# Side-chain changes in a minibinder for a MIP18 family-like protein

The target was a MIP18 family-like domain-containing protein from Pseudomonadota, possibly a single domain of the full protein.

Target sequence: MIRAEAMSEPENATVCDSIRDALRMIIDPELGRNIVDLGLIYDVSVEDGGIAHVTMTTTTKGCPASEYLKEAVRNCVWYVPGVEYAEVRLTYEPAWTPDMMAG

Starting design, an 87-residue minibinder: SSYEKMVKLVRFYNYLLYIFVVLLMDEEVTVEEVEELYYEFLDLLDEFGREYGIDEDDVERFKNKLKDFYESAREAVEEREKERANQ

In silico complex, binder last:
């Protein structure tokens, strides 16, 4: 959603920040750290009408943790103020690497 | 407020799922263990809802989410049990 991000108003940017803050409560069961600090959230955008789009990954493909993490993200985003609908996409392109961890 | 109660419910539910996934990472986990945890977590959701005065419809919605997660998890563990038996 490049166009939506490029046209975001301060209000949408604030909702995106709130989404990232909420996602920090979600802990990766393999590494024991929150998924935002691990760099597992590749993109967060909000369209007009409160349609949130989250693109995420997991550290290991095809494990039980990936299903949990995707559901946990969706649940959190649905209840962020300003979000009317949440779409969560899991991708492994690019593959996650430890260099993606935030400092 | 109603929003604060929903945030509490979401945090609690995600914590329960975290525990569930930790169990599922044990390669020797059994279907029986997954089922026991599922029923325990249903009770915990009901107790949490009563404790914090959460709308019963909201609690029921999350119990349905847990059921969907459980059914997927149970199927995966059944396949792992079959693979272990074939080794």
């Amino acid at each position: 959603m490049i166009r939506a991000e490029a046209m975001s108003e301060p209000e949408n940017a604030t909702v995106c920040d709130s989404i990232r803050d909420a996602l920090r409560m979600i802990i990766d069961p393999e590494l024991g750290r929150n998924i935002v600090d691990l760099g597992l959230i590749y993109d967060v955008s909000v369209e007009d009408g409160g349609i949130a789009h989250v693109t995420m990954t997991t550290t290991t493909k095809g494990c039980p943790a990936s299903e949990y993490l995707k559901e946990a993200v969706r649940n959190c985003v649905w209840y962020v103020p300003g979000v009317e609908y949440a779409e969560v996409r899991l991708t492994y392109e690019p593959a996650w690497t430890p260099d993606m961890m935030a400092g | 407020s109603s929003y604060e109660k929903m945030v509490k419910l979401v945090r609690f539910y995600n914590y329960l799922l975290y525990i569930f996934v930790v169990l599922l990472m044990d390669e020797e986990v059994t279907v029986e263990e997954v089922e026991e945890l599922y029923y325990e977590f249903l009770d915990l959701l009901d107790e949490f809802g009563r404790e914090y005065g959460i709308d019963e419809d909201d609690v029921e919605r999350f119990k349905n989410k847990l059921k969907d997660f459980y059914e997927s998890a149970r199927e995966a563990v059944e396949e792992r049990e079959k693979e272990r038996a074939n080794q």

The site combined a largely helical stretch of the target, from C63 to Y79, with M25 and the loop from I27 to E30. The binder faced it with helices 1 and 3. All structures and effects described here are computed predictions, with no experimental testing behind them.

## Y3M/L17T

Y3M/L17T improved predicted binding over the starting design and was kept. Both changes lay in helix 1. Binder Y3 had rested against target P81, whereas M3 lay against target Y79. Binder L17 had touched target Y68 and E71, and the smaller, more polar T17 kept only Y68. Flexible methionine may suit the tyrosine ring, and threonine may be a better neighbour for a glutamate, but their contributions were not separated.

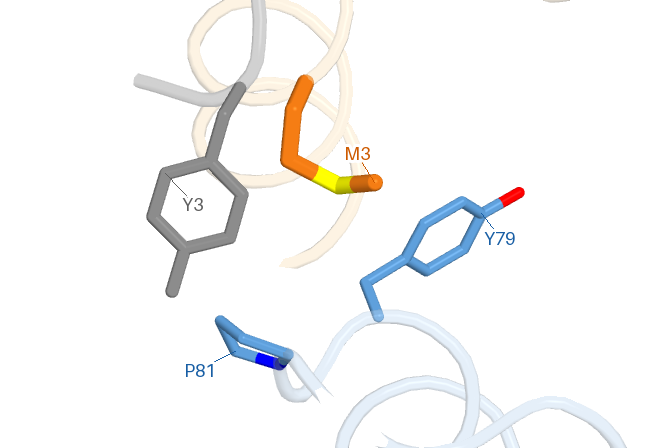
Y3M is shown with target Y79 and P81, with the old side chain in gray, the new one in orange and target residues in blue. Throughout, dashed lines are the polar contacts of just the one model drawn; the text follows the consensus of the predictions, so the two can differ.

## V7E/F69D

Relative to the best design so far, V7E/F69D lowered predicted affinity and was dropped. Binder V7 in helix 1 had only grazed target Y79, while F69 in helix 3 had leaned on target Y68. The variant could not be placed reliably, so its contacts were unknown. Putting carboxylates where nonpolar side chains had met aromatic rings was a plausible cost.

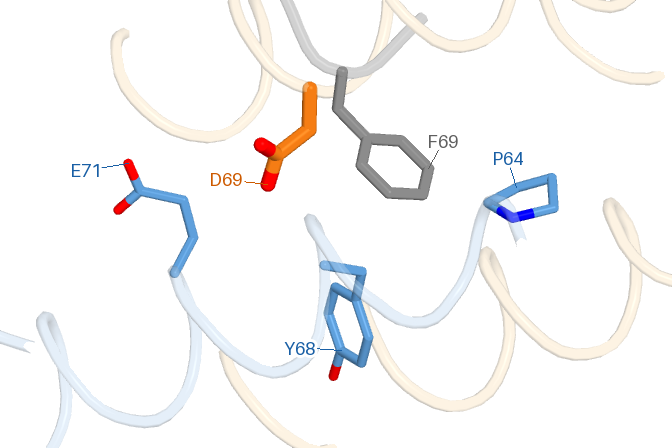
F69D is shown with target P64, Y68 and E71.

## V21Y/M25R

With V21Y/M25R, modelled binding was greatly diminished, and neither change was retained. In helix 1, binder V21 had fitted against target P29, A65 and Y68, and binder M25 against P29 and E30. No dependable binding geometry emerged. Tyrosine may have been too large for valine's space, and any attraction between arginine and target E30 was apparently insufficient to rescue the pair.

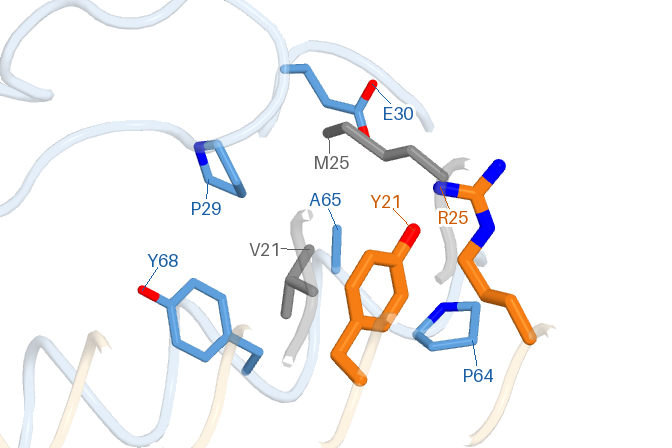
V21Y and M25R are shown with target P29, E30, P64, A65 and Y68.

## A73M

A73M made the binder superior to the best design so far in predicted binding, and it was carried forward. Binder A73 in helix 3 had made no consistent contact, but methionine reached target P64. Covering the nonpolar proline ring probably explained the gain, which came even though binder K65 now lay near the similarly charged target R74.

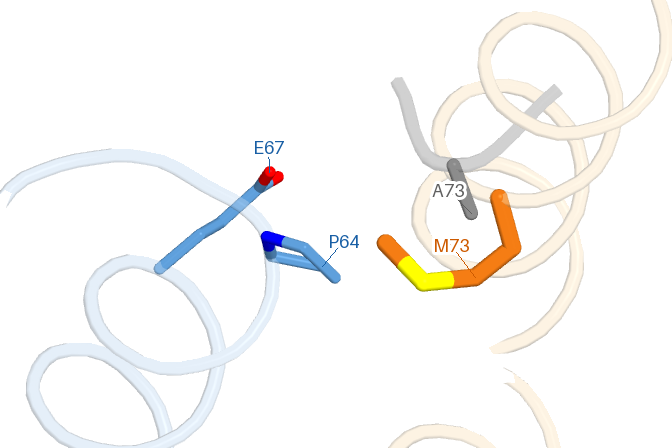
A73M is shown with target P64 and E67.

## Y18R/F69L

Y18R/F69L sharply weakened predicted binding and was discarded. Binder Y18 in helix 1 had bridged the two parts of the site, touching target I27 and P29 in the loop and Y68 in the helix. Binder F69 had also met Y68. The variant's placement was uncertain, but removing both rings and putting a charge beside nonpolar loop residues likely undermined the packing there.

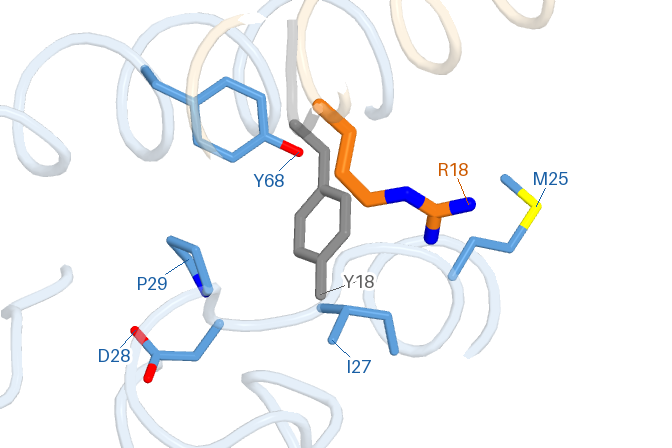
Y18R is shown with target M25, I27, D28, P29 and Y68.

## V10A/L24P

Against the best design so far, V10A/L24P greatly lowered computed affinity and was set aside. Binder V10 had contacted target N75 and Y79, and L24, farther along helix 1, had contacted P64. No trustworthy complex was predicted. Alanine offers less packing surface than valine, and proline disrupts a helix's backbone hydrogen bonding, so either could have been responsible.

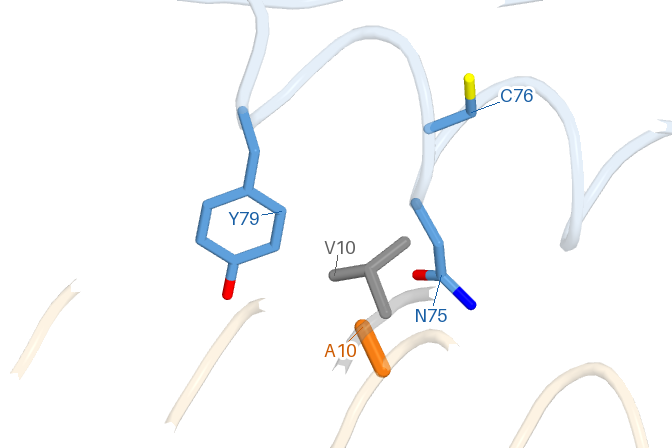
V10A is shown with target N75, C76 and Y79.

## F62W/K65V

Predicted binding was essentially unaffected by F62W/K65V, and the pair was not adopted. In helix 3, binder F62 had brushed target Y79, whereas W62 settled against N75. Binder V65 only skimmed target E71, giving up lysine's hydrogen bond to N75 but also its unfavourable proximity to R74. Elsewhere, binder N14 gained a hydrogen bond to N75, and binder R11 met target M25. The gains and losses may have cancelled.

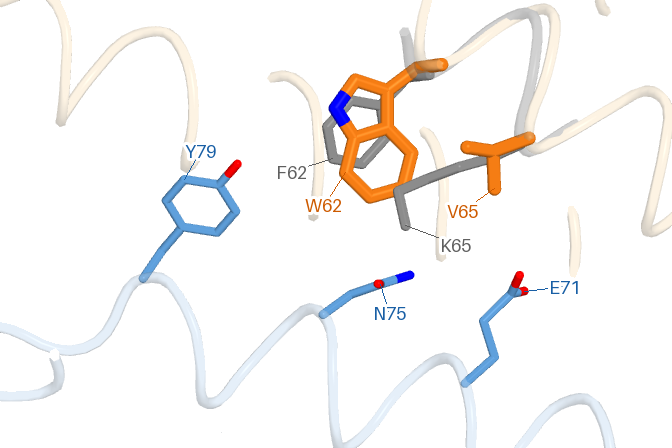
K65V and F62W are shown with target E71, N75 and Y79.

## R61M/S72K

R61M/S72K gave a binder expected to outperform the best design so far, and both helix 3 changes were kept. Binder position 61 made only slight contact with target Y79 as either residue. Binder S72 had scarcely reached target E67, but the longer, positively charged K72 lay against it and formed a salt bridge. Binder N14 also gained a hydrogen bond to target N75. The salt bridge was the likeliest explanation, although S72K was not tried alone.

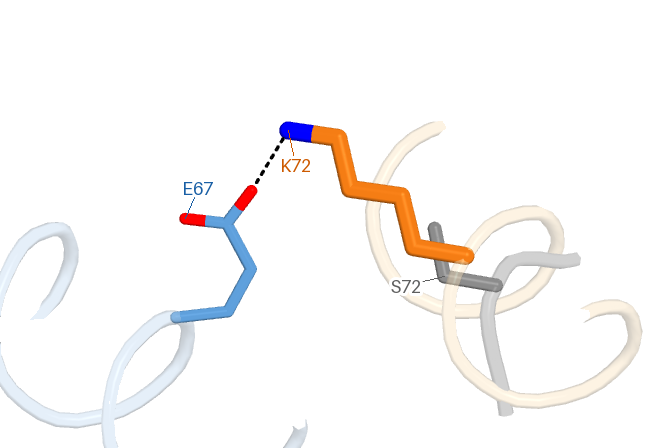
S72K is shown with target E67.

## T17A/F62Y

T17A/F62Y weakened predicted binding substantially and was rejected. Local contacts changed little: binder A17 still met target Y68, and Y62 lightly touched N75 as well as Y79. However, binder Y13 lost its hydrogen bond and packing with target E71, and binder N14 lost its hydrogen bond to the backbone of target A72. Helix 1 may have seated differently, though the contacts did not reveal which change caused this.

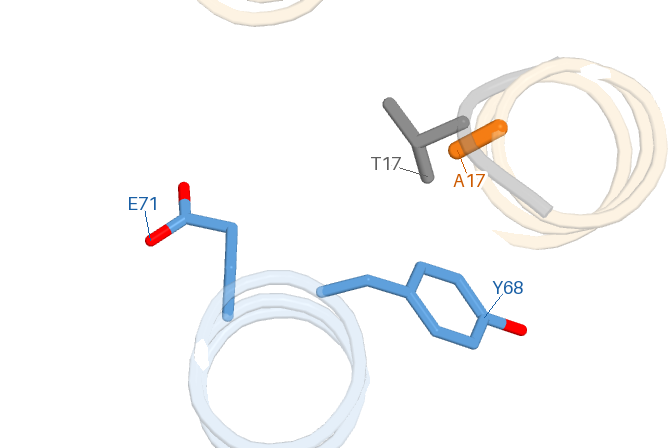
T17A is shown with target Y68 and E71.

## L24A/V29A

Compared with the best design so far, L24A/V29A raised predicted affinity and became the new baseline. Binder A24 preserved leucine's contact with target P64, while binder position 29, in a loop, had no lasting target contact before or after. Binder M25 now reached P64 too, and binder V21 lost target A65. Trimming position 24 may have let the end of helix 1 fit better around the proline, but an indirect effect of V29A remained possible.

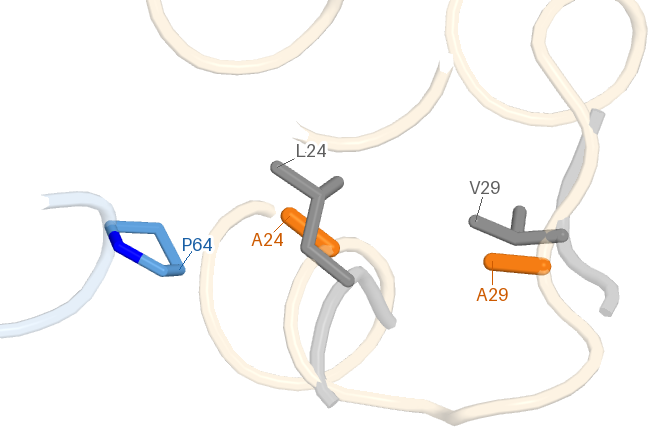
L24A and V29A are shown with target P64.

## F69L/K72E

Modelled binding was strongly diminished by F69L/K72E, which was not kept. Binder L69 lost the contact with target Y68 and found no stable replacement. Binder E72 lost the salt bridge and hardly touched target E67, as expected of like charges. The hydrogen bonds from binder Y13 to target E71 and from binder N14 to the target A72 backbone also disappeared. New contacts, including a salt bridge between binder K65 and target E71, did not compensate.

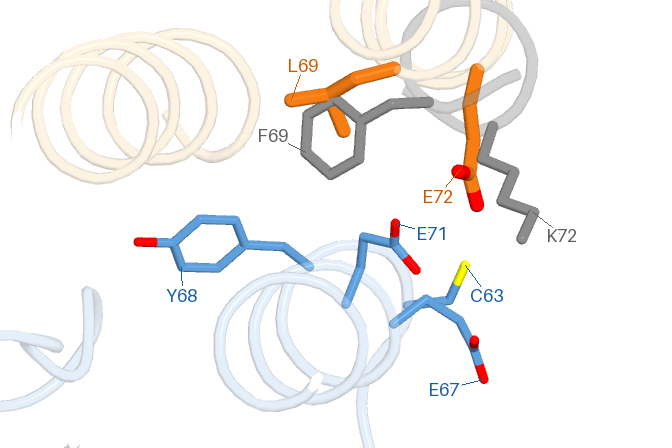
F69L and K72E are shown with target C63, E67, Y68 and E71.

## V21A

V21A made the binder superior to the best design so far in computed binding, and it was retained. Binder V21 had touched target P29, P64 and Y68, whereas alanine touched only Y68, so the contacts alone did not explain the gain. A branched side chain may have been crowded here, and alanine also favours helix formation. Crowding would fit the poor result with tyrosine as well.

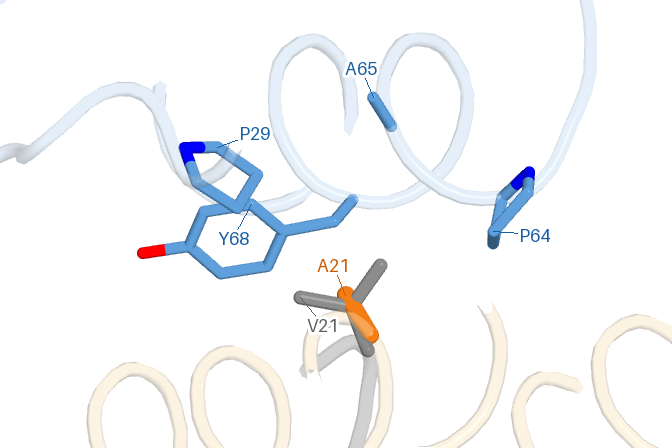
V21A is shown with target P29, P64, A65 and Y68.

## N14L/M25V

N14L/M25V markedly weakened predicted binding and was dropped. Binder N14 in helix 1 had hydrogen-bonded to target N75 and the backbone of A72. Leucine lay against target M25, A72 and C76 but could form neither bond. Shortening binder M25 to valine kept target E30 and added A65, but lost P29 and P64. The new packing, including some elsewhere, apparently could not replace the polar anchors and the proline contacts.

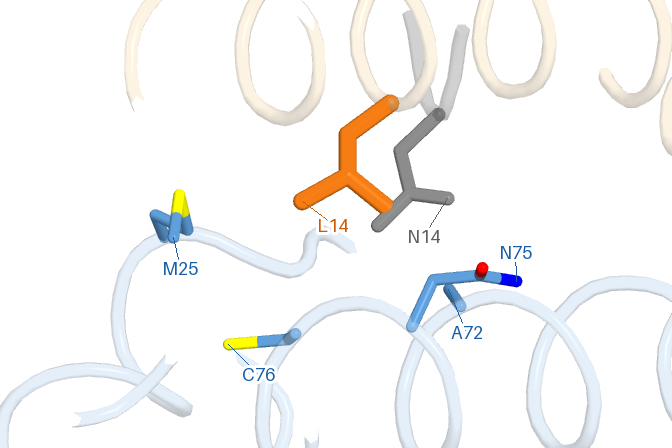
N14L is shown with target M25, A72, N75 and C76.

## F69L

On its own, F69L lowered predicted affinity relative to the best design so far and was not adopted. Binder L69 lay against target E67 instead of Y68. Binder N14 lost its hydrogen bond to target N75, and binder A24 and M25 lost P64, although contacts with target P29 and A65 appeared. The phenylalanine ring probably helped position the binder against Y68, consistent with the losses in every variant that replaced it.

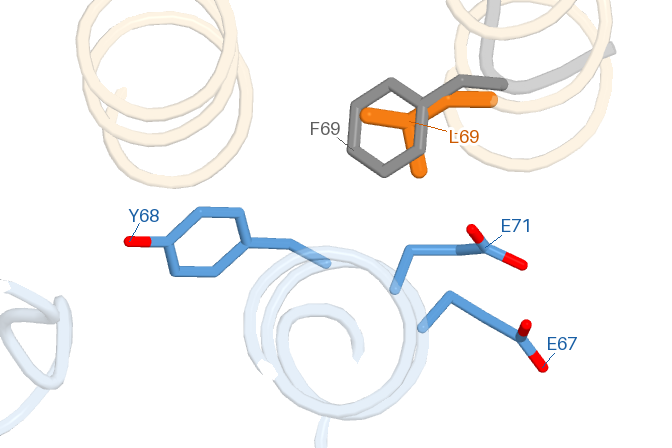
F69L is shown with target E67, Y68 and E71.

## M25T/K65N

With M25T/K65N, predicted binding was heavily diminished, and the pair was discarded. Binder T25 kept target P64 but no longer reached P29 or E30. Binder N65 only grazed target E71, losing both the hydrogen bond to N75 and the proximity to R74. New contacts from binder A21, M73 and A76 did not make up the difference. Since K65 had been replaceable alongside F62W, the shorter side chain at position 25 was the stronger suspect.

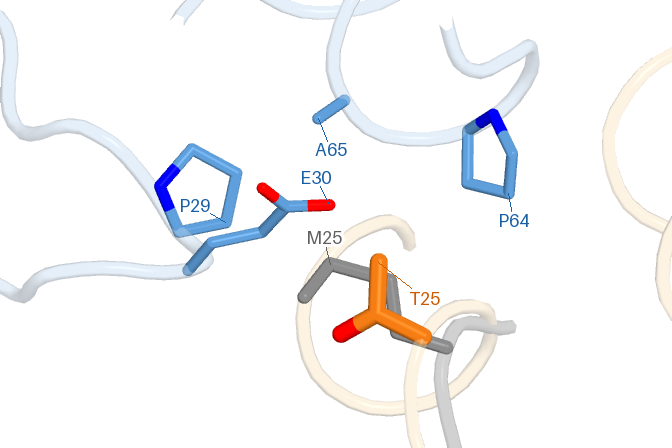
M25T is shown with target P29, E30, P64 and A65.

## R11Q/M25Y

R11Q/M25Y left the binder far inferior to the best design so far in expected binding, and it was set aside. Binder position 11 in helix 1 made only marginal contact with target M25 either way. Binder Y25 hydrogen-bonded to target E30 and touched P64 but lost P29. Binder A24 and M73 both lost P64, while binder F69 gained E67. The rigid ring may have displaced its neighbours from the proline, outweighing its new hydrogen bond.

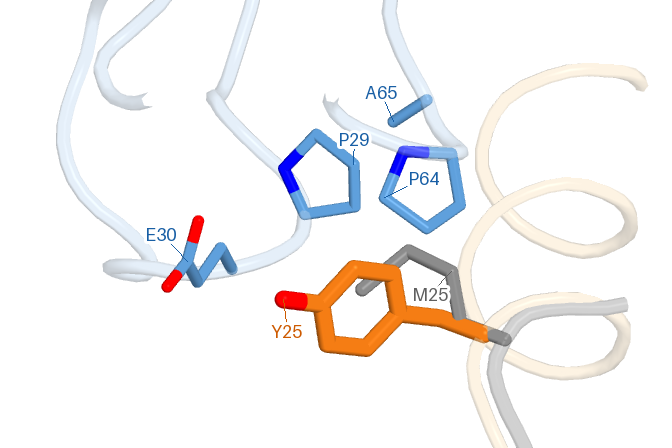
M25Y is shown with target P29, E30, P64 and A65.

## The resulting design and the target's preferences

The best design overall carried Y3M/L17T/V21A/L24A/V29A/R61M/S72K/A73M. Its predicted binding was far better than that of the starting design, and its interface was modelled with confidence.

Final sequence: SSMEKMVKLVRFYNYLTYIFAVLAMDEEATVEEVEELYYEFLDLLDEFGREYGIDEDDVEMFKNKLKDFYEKMREAVEEREKERANQ

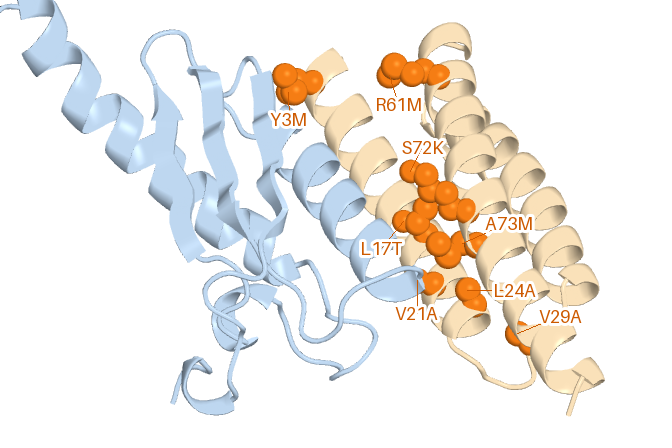
The final complex is shown with the target in pale blue, the binder in pale orange and the side chains that differ from the start as orange spheres.

The predictions favoured a mostly nonpolar core around target Y68, with aromatic side chains at binder 18 and 69 and small ones at 17 and 21. Threonine served well at 17, while the variant with alanine there fared poorly. Around target P64, they favoured alanine at binder 24 and long, flexible methionines at 25 and 73, which also reached target P29 and E30, and C63, respectively. Binder M6 and V10 supplied nonpolar cover for target Y79.

Along the target helix, the models favoured matched polar partners: binder Y13 for target E71, binder N14 for target N75 and the A72 backbone, and a positive charge at binder 72 for target E67. Binder positions 62 and 65 appeared more negotiable.

The predictions argued against replacing binder F69 or M25, and against charge at 18, bulk at 21, proline at 24, a nonpolar residue at 14 and acidic residues at 7 or 72. Most of these warnings came from paired changes. The preferences isolated by single changes were methionine over alanine at 73, alanine over valine at 21 and phenylalanine over leucine at 69.